A binder for this site on the ascorbate-specific PTS system EIIA component from Oscillospiraceae had to cover a mostly helical surface where hydrophobic side chains lie among histidines, glutamines and charged groups. Burying the former pays, but stripping water from the latter costs energy unless they find new partners. All structures and changes in binding described here came from computation, with nothing measured in the lab.

Target sequence: MISHLLHPQQIQLGAEADDWQQAAKLAGELLVRCGGVHQRYADAIVQTVQTEGAYMVLTKGFVLLHARPEYGVNRECAGVITLKNPVNFGAGDKDPVDVAVVFASPDQDGHVRFVQQIAELLMKDCFLNELRACSSPDELIAIVKKFEEQ

Starting minibinder: MSEIPEEIFEILEEEEESGEDERLRRLLREFRGNGSFPEGIFYQVFFIVLKELAEAEGFDLSDPEDRRRFRRKARRILRSLLRELEEERRRRRR

Predicted complex (target, then binder):
């Protein structure tokens, strides 16, 4: 359950970022500040987007930010940022992005499970629009839980 | 849209085991040109999973044993994702 990984301090609504690089840095910092990952992991997220492109943009407006666990994952953790001004990740018709989920897992099974869970949520109509419209971190967590239970 | 390498498609299509494998083969053909919702999400998720599986496990896809191990593991993950996609398709008919 993704909602079990989310705490209010790991959610930033209406964040300001000038470009994708700043957005990715903000997302990685959420996981560093909660103690879930080392700074090297957060740096690796930015480097991965830089070198491998925008494959992490899963659907229009949404990016799933992550890196390989060998860069330093202490425990499974996740965060969410919504952007006040959407930014381009270089994903063509999936740009611009205004919702980012960042996550880390110390092992491959947890990684695959998280990616499958986020995909299931994204396939549900209205999920992203409800995230965009929420006004507090607690409301965002409740939305995620609601869609997980459908 | 990010592209799954053609070699990966070939590896995934080398064997057929059941009717589920036929559905998987059909879906793989859809991936090559489909970026629309919700199938586009499935394609991107599958691409991420395969890419990271290949990198994390260090498979040498020119080695027959590694190629078989990769195919087996990737198909298992893909069948799981296909079941989720088909369940969501049924919900959306509602």
């Amino acid at each position: 359950m993704i909602s079990h990984l989310l705490h209010p301090q790991q959610i930033q609504l209406g964040a300001e970022a000038d470009d994708w690089q700043q957005a990715a840095k903000l997302a990685g910092e959420l996981l560093v500040r909660c103690g879930g990952v080392h700074q090297r992991y957060a740096d690796a997220i930015v480097q991965t987007v830089q070198t491998e492109g925008a494959y992490m943009v899963l659907t229009k407006g949404f990016v799933l930010l992550h890196a390989r666990p060998e860069y330093g994952v202490n425990r499974e953790c996740a965060g969410v940022i919504t952007l006040k001004n959407p930014v381009n990740f270089g994903a063509g018709d999936k740009d611009p992005v205004d919702v980012a989920v960042v996550f880390a897992s110390p092992d491959q099974d947890g990684h695959v499970r998280f990616v499958q869970q986020i995909a299931e949520l994204l396939m549900k109509d209205c999920f992203l629009n409800e995230l965009r419209a929420c006004s507090s971190p607690d409301e965002l967590i409740a939305i995620v839980k609601k869609f997980e239970e459908q | 849209m990010s592209e799954i390498p053609e070699e990966i498609f070939e590896i995934l299509e080398e064997e057929e085991e059941s009717g589920e494998d036929e559905r998987l083969r059909r879906l793989l053909r859809e991936f090559r040109g489909n970026g629309s919702f919700p199938e586009g999400i499935f394609y991107q998720v599958f691409f991420i999973v395969l890419k990271e599986l290949a990198e994390a496990e260090g498979f040498d896809l020119s080695d027959p044993e590694d190629r078989r191990r990769f195919r087996r593991k990737a198909r298992r993950i893909l069948r799981s994702l296909l079941r989720e996609l088909e369940e969501e398709r049924r919900r959306r008919r509602r």

The 94-residue binder met the target through its third and fourth helices. Each variant was compared with the parent sequence, meaning the best design up to that point.

The first variant combined I48T and E57L in helix 3, and predicted affinity fell sharply. Binder Ile48 had rested against target Tyr55, while binder Glu57 only grazed target Gln108. The variant could not be placed reliably on the target. A smaller, more polar threonine plausibly made a poorer neighbor for the aromatic ring, though the mutations were not tested separately.

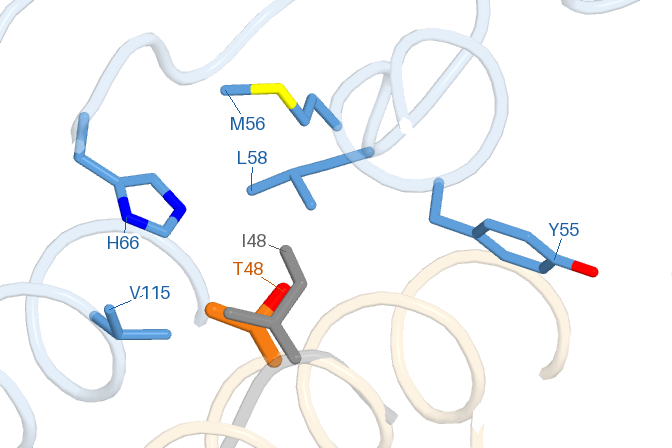
I48T is shown with the old side chain in gray, the new one in orange, and target Tyr55, Met56, Leu58, His66 and Val115 in blue. The close-ups each come from a single predicted structure, whose polar contacts are dashed; the discussion ignores those that don't recur across predictions.

Q44R with E52Y, also in helix 3, underperformed in silico. Binder Gln44 had hydrogen-bonded to the target's Tyr55 backbone and Lys94, and binder Glu52 to target Tyr55, His66 and His111. No trustworthy arrangement of the new complex emerged, so disruption of either polar network was only a possible explanation.

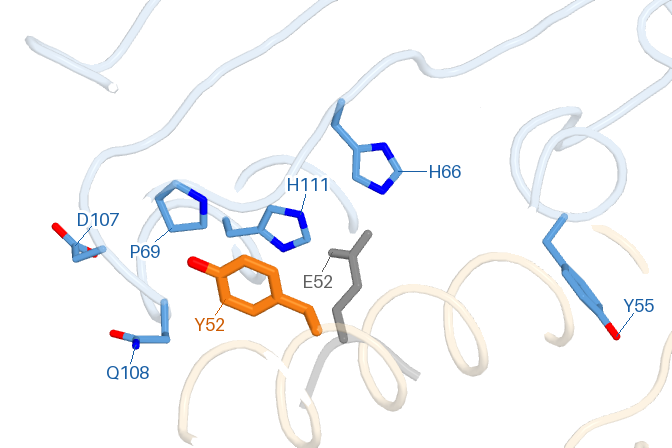
E52Y is shown with target Tyr55, His66, Gln108 and His111.

Pairing F37R with V45A was predicted to strengthen binding, and this variant became the parent sequence. Binder position 37, in a loop, made no lasting target contact before or after. In helix 3, Val45 had packed on target Ala119, whereas alanine just brushed target Leu58, Val115 and Ala119. Binder Val49 now reached target Val112 and Val115, although binder Lys73 lost its hydrogen bond to target Gln108. The smaller side chain may have let the helix settle closer, but an indirect effect of F37R could not be excluded.

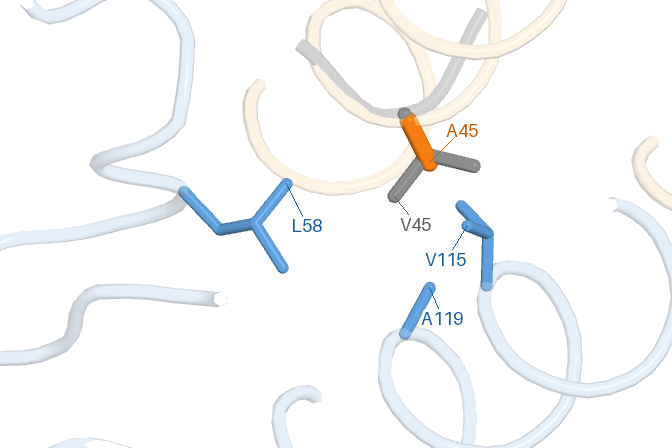
V45A is shown with target Leu58, Val115 and Ala119.

With F42Y and K51F in helix 3, predicted affinity dropped steeply. Binder Phe42 had packed on target Met123, and binder Lys51 had lain against target Tyr55 while forming a salt bridge with target Glu52. The modelled complex was too uncertain to read. Phenylalanine cannot keep a salt bridge, which was one likely cost, and the added hydroxyl at position 42 may have been another.

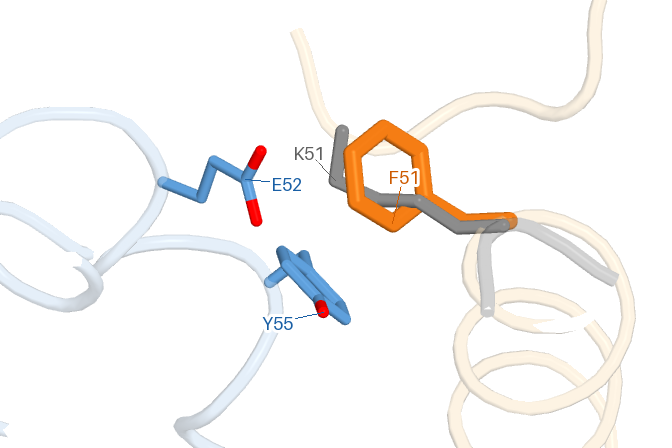
K51F is shown with target Glu52 and Tyr55.

A variant carrying K51R and, in helix 4, R91E underperformed the parent sequence in silico. Arginine at 51 preserved both the salt bridge to target Glu52 and the packing on target Tyr55, which also gained backbone hydrogen bonds with binder Phe47 and Ile48. Binder position 91 lost its faint contact with target Lys124, and binder Glu88 came away from target Met123. Looser contact along helix 4 may have mattered, but the contacts did not clearly implicate either mutation.

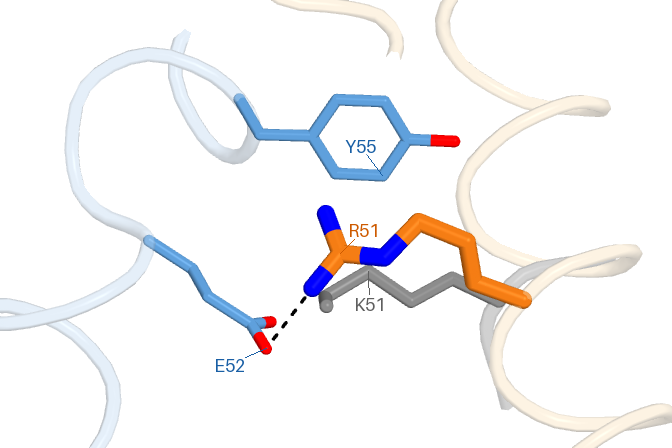
K51R is shown with target Glu52 and Tyr55.

K51Y alone was predicted to weaken binding. Where lysine had engaged target Glu52 and Tyr55, tyrosine found no stable partner. This suggested that the position suited a flexible chain with a positive tip, able to lie along the target's ring and still reach the carboxylate.

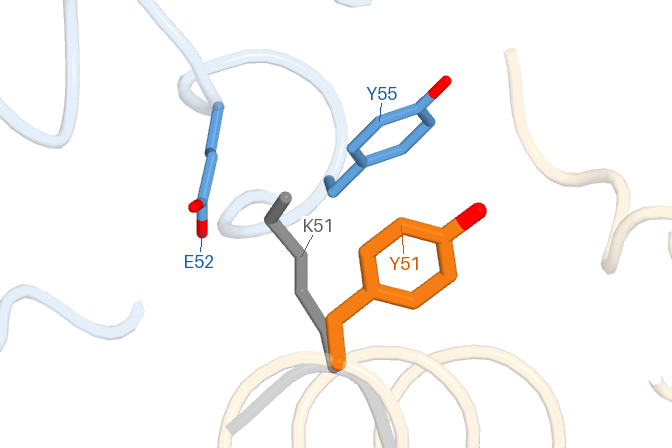
K51Y is shown with target Glu52 and Tyr55.

Next came A45V with E52Y, which underperformed by a wide margin in silico. In the parent sequence, binder Ala45 sat lightly against the hydrophobic patch, and binder Glu52 hydrogen-bonded to target His66 and His111. The variant had no dependable placement. Restoring valine may have undone the closer fit just as the glutamate's hydrogen bonds were removed.

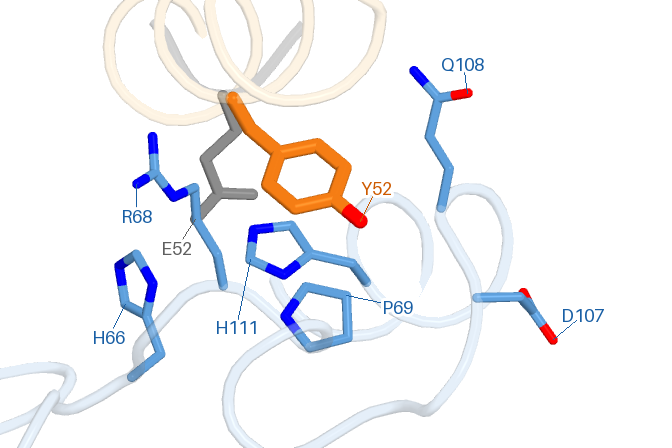
E52Y is shown with target His66, Arg68, Pro69, Gln108 and His111.

L81F and E84L, both in helix 4, raised predicted affinity greatly and were carried forward. Binder Glu84 had been pressed against target Glu120, putting like charges together. Leucine packed on both Glu120 and Gln116 of the target without that repulsion, while binder Phe81 kept its predecessor's contact with Gln116. Helix 3 also gained packing, from binder Ile48 to target His66 and from binder Glu55 to target Arg68. Relief of the charge clash was an appealing explanation, though the larger phenylalanine may have shared the credit.

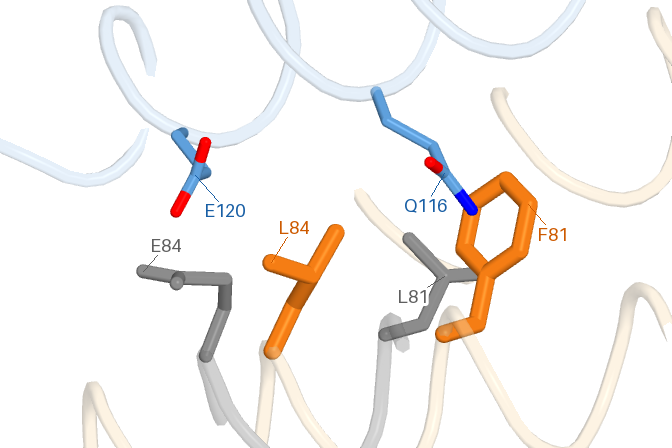
E84L and L81F are shown with target Gln116 and Glu120.

On that background, F9L with E52Y outperformed the parent sequence in silico and replaced it. Binder position 9, in helix 1, had no persistent target contact with either side chain. Binder Glu52 by now only packed on target His111, and tyrosine extended that packing to target Pro69 and Gln108. Elsewhere, binder Ser36 gained hydrogen bonds to the target's Thr59 and Lys60 backbone, and binder Pro38 met target Met123, while binder Phe42 lost its packing on target Ala119 and Met123.

E52Y had appeared earlier in two variants that underperformed. Perhaps it cost less once the glutamate had no hydrogen bonds to give up, but its companion mutations also differed, so its own contribution remained uncertain.

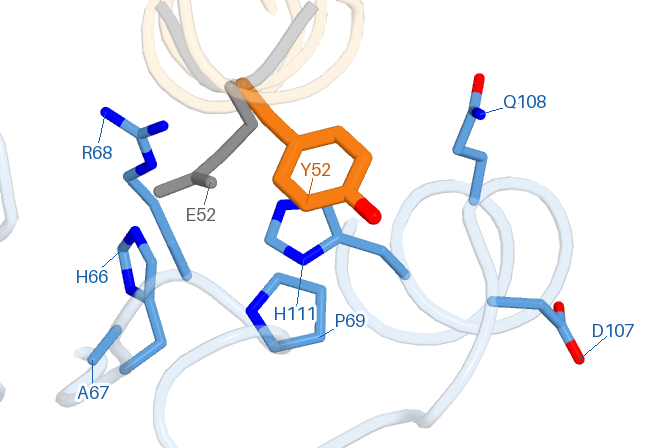
E52Y is shown with target His66, Pro69, Gln108 and His111.

E57S in helix 3 and R91N in helix 4 left predicted affinity essentially unchanged and were not kept. Serine traded the glutamate's packing on target Gln108 for a hydrogen bond. Asparagine removed a positive charge near target Lys124 but made no regular contact, and binder Pro38 slipped off target Met123. These gains and losses may have cancelled.

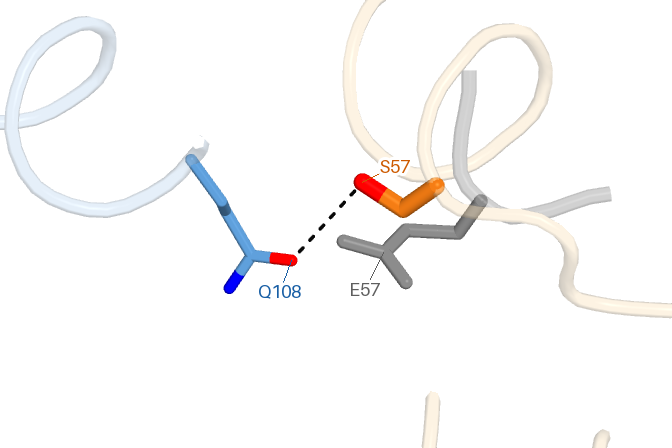
E57S is shown with target Gln108.

The single mutation F42I in helix 3 was predicted to strengthen binding and joined the parent sequence. Phenylalanine had come to only skim target Met123, whereas isoleucine packed against it. Both are hydrophobic, so the gain probably came from shape, with the compact branched chain fitting the methionine better than a flat ring.

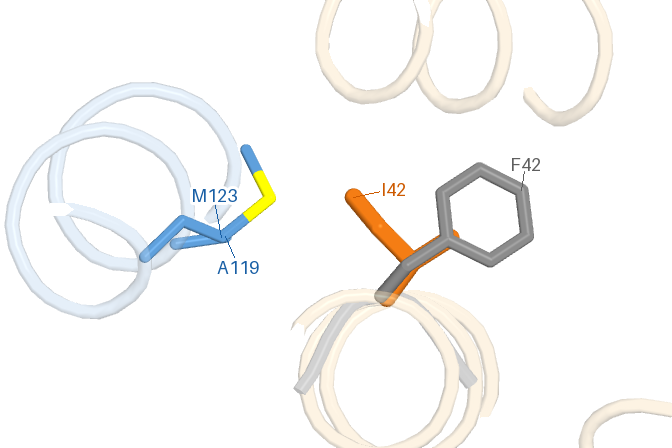
F42I is shown with target Ala119 and Met123.

Predicted affinity fell a long way when Q44R was combined with V49P. Arginine at binder position 44 hydrogen-bonded to the backbone of target Leu58, but gave up glutamine's bonds to target Tyr55 and Lys94 and put a positive charge beside that lysine. Binder Pro49 still packed on target Val112 and Val115, yet proline lacks the backbone NH that a mid-helix residue normally supplies. Binder Tyr52 and Lys73 also lost hydrogen bonds to target Gln108. Repulsion and distortion of helix 3 could both have contributed.

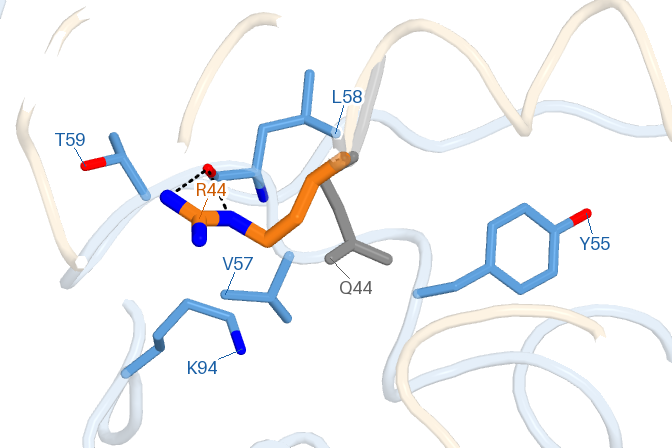
Q44R is shown with target Tyr55, Leu58, Thr59 and Lys94.

L85N, in helix 4, underperformed in silico. Leucine had made only glancing contact with target Met123, and asparagine made none consistently. Helix 4 gained interactions, including a salt bridge from binder Arg83 to target Glu120, but binder Ser36 lost its hydrogen bonds and binder Pro38 left target Met123. The leucine may have helped position the surrounding structure despite its small direct role.

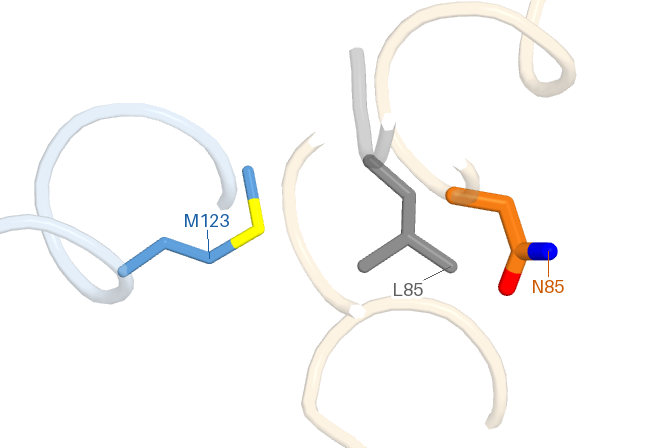
L85N is shown with target Met123.

Q44P by itself was predicted to weaken binding severely. Proline retained packing on target Leu58 but lost the hydrogen bonds to the target's Tyr55 backbone and Lys94. Binder Ser36 and Pro38 again lost their interactions, and new polar contacts from helix 4 evidently did not compensate. As with the arginine variants, losing glutamine's amide was a likely cause, here possibly compounded by strain in the helix.

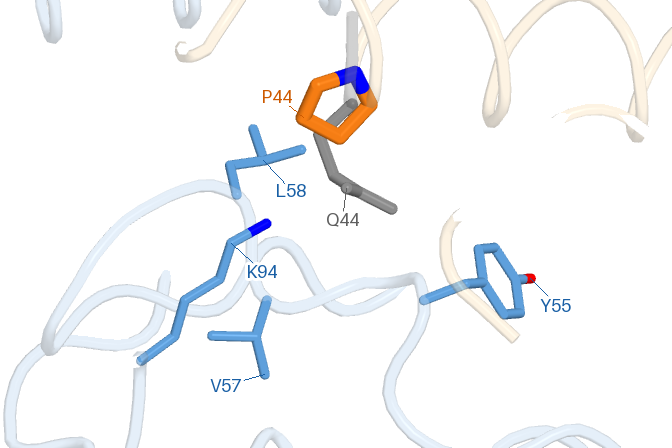
Q44P is shown with target Tyr55, Val57, Leu58 and Lys94.

A variant with P5E in a loop and A56M in helix 3 lowered predicted affinity. Binder position 5 had no sustained target contact in either form. Binder Ala56 had lightly touched target Arg68 and Pro69, and methionine packed on Pro69, but binder Ile48 lost contact with target His66. The extra bulk may have shifted the helix, or removing the proline may have affected the binder's own fold.

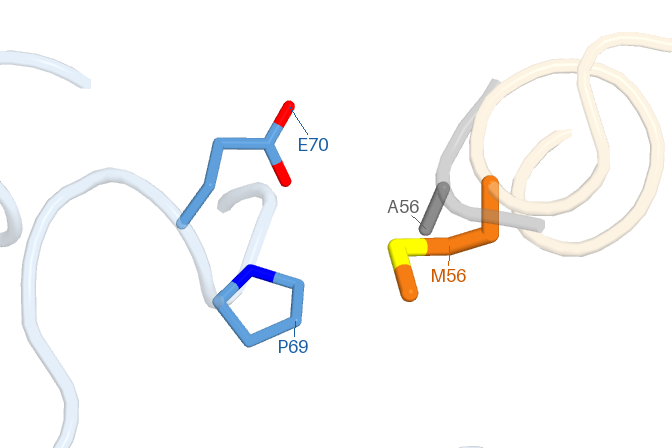
A56M is shown with target Pro69 and Glu70.

The best design overall was therefore the F42I variant, which carried F9L, F37R, F42I, V45A, E52Y, L81F and E84L. It far outperformed the starting design in silico, and its interface was modelled with confidence.

Final sequence: MSEIPEEILEILEEEEESGEDERLRRLLREFRGNGSRPEGIIYQAFFIVLKYLAEAEGFDLSDPEDRRRFRRKARRILRSFLRLLEEERRRRRR

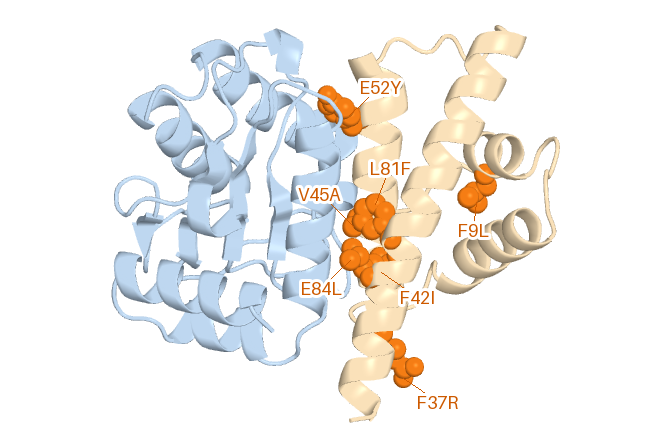
The final complex is shown with the target in pale blue, the binder in pale orange, and side chains that differ from the start as orange spheres.

Taken together, the predictions favored a hydrophobic face on an unbroken helix 3. Binder Ile41 and Ile42 covered the area around target Met123, Ile48 lay against target Tyr55, Leu58, His66 and Val115, and Val49 met target Val112 and Val115, with a small alanine at 45 apparently leaving room for the fit. Beside that face, they favored glutamine at 44 for the target's Tyr55 backbone and Lys94, and lysine at 51 for target Glu52. Tyrosine at binder position 52 suited target Pro69, Gln108 and His111, though only in one of the combinations tried.

On helix 4, the predictions favored phenylalanine at 81 together with leucine at 84 near target Gln116, and keeping leucine at 85. They argued most directly against proline at binder position 44, tyrosine at 51 and asparagine at 85. On the less certain evidence of paired mutations, they also discouraged threonine at 48, proline at 49, a positive charge at 44 beside target Lys94, and a negative charge at 84 against target Glu120.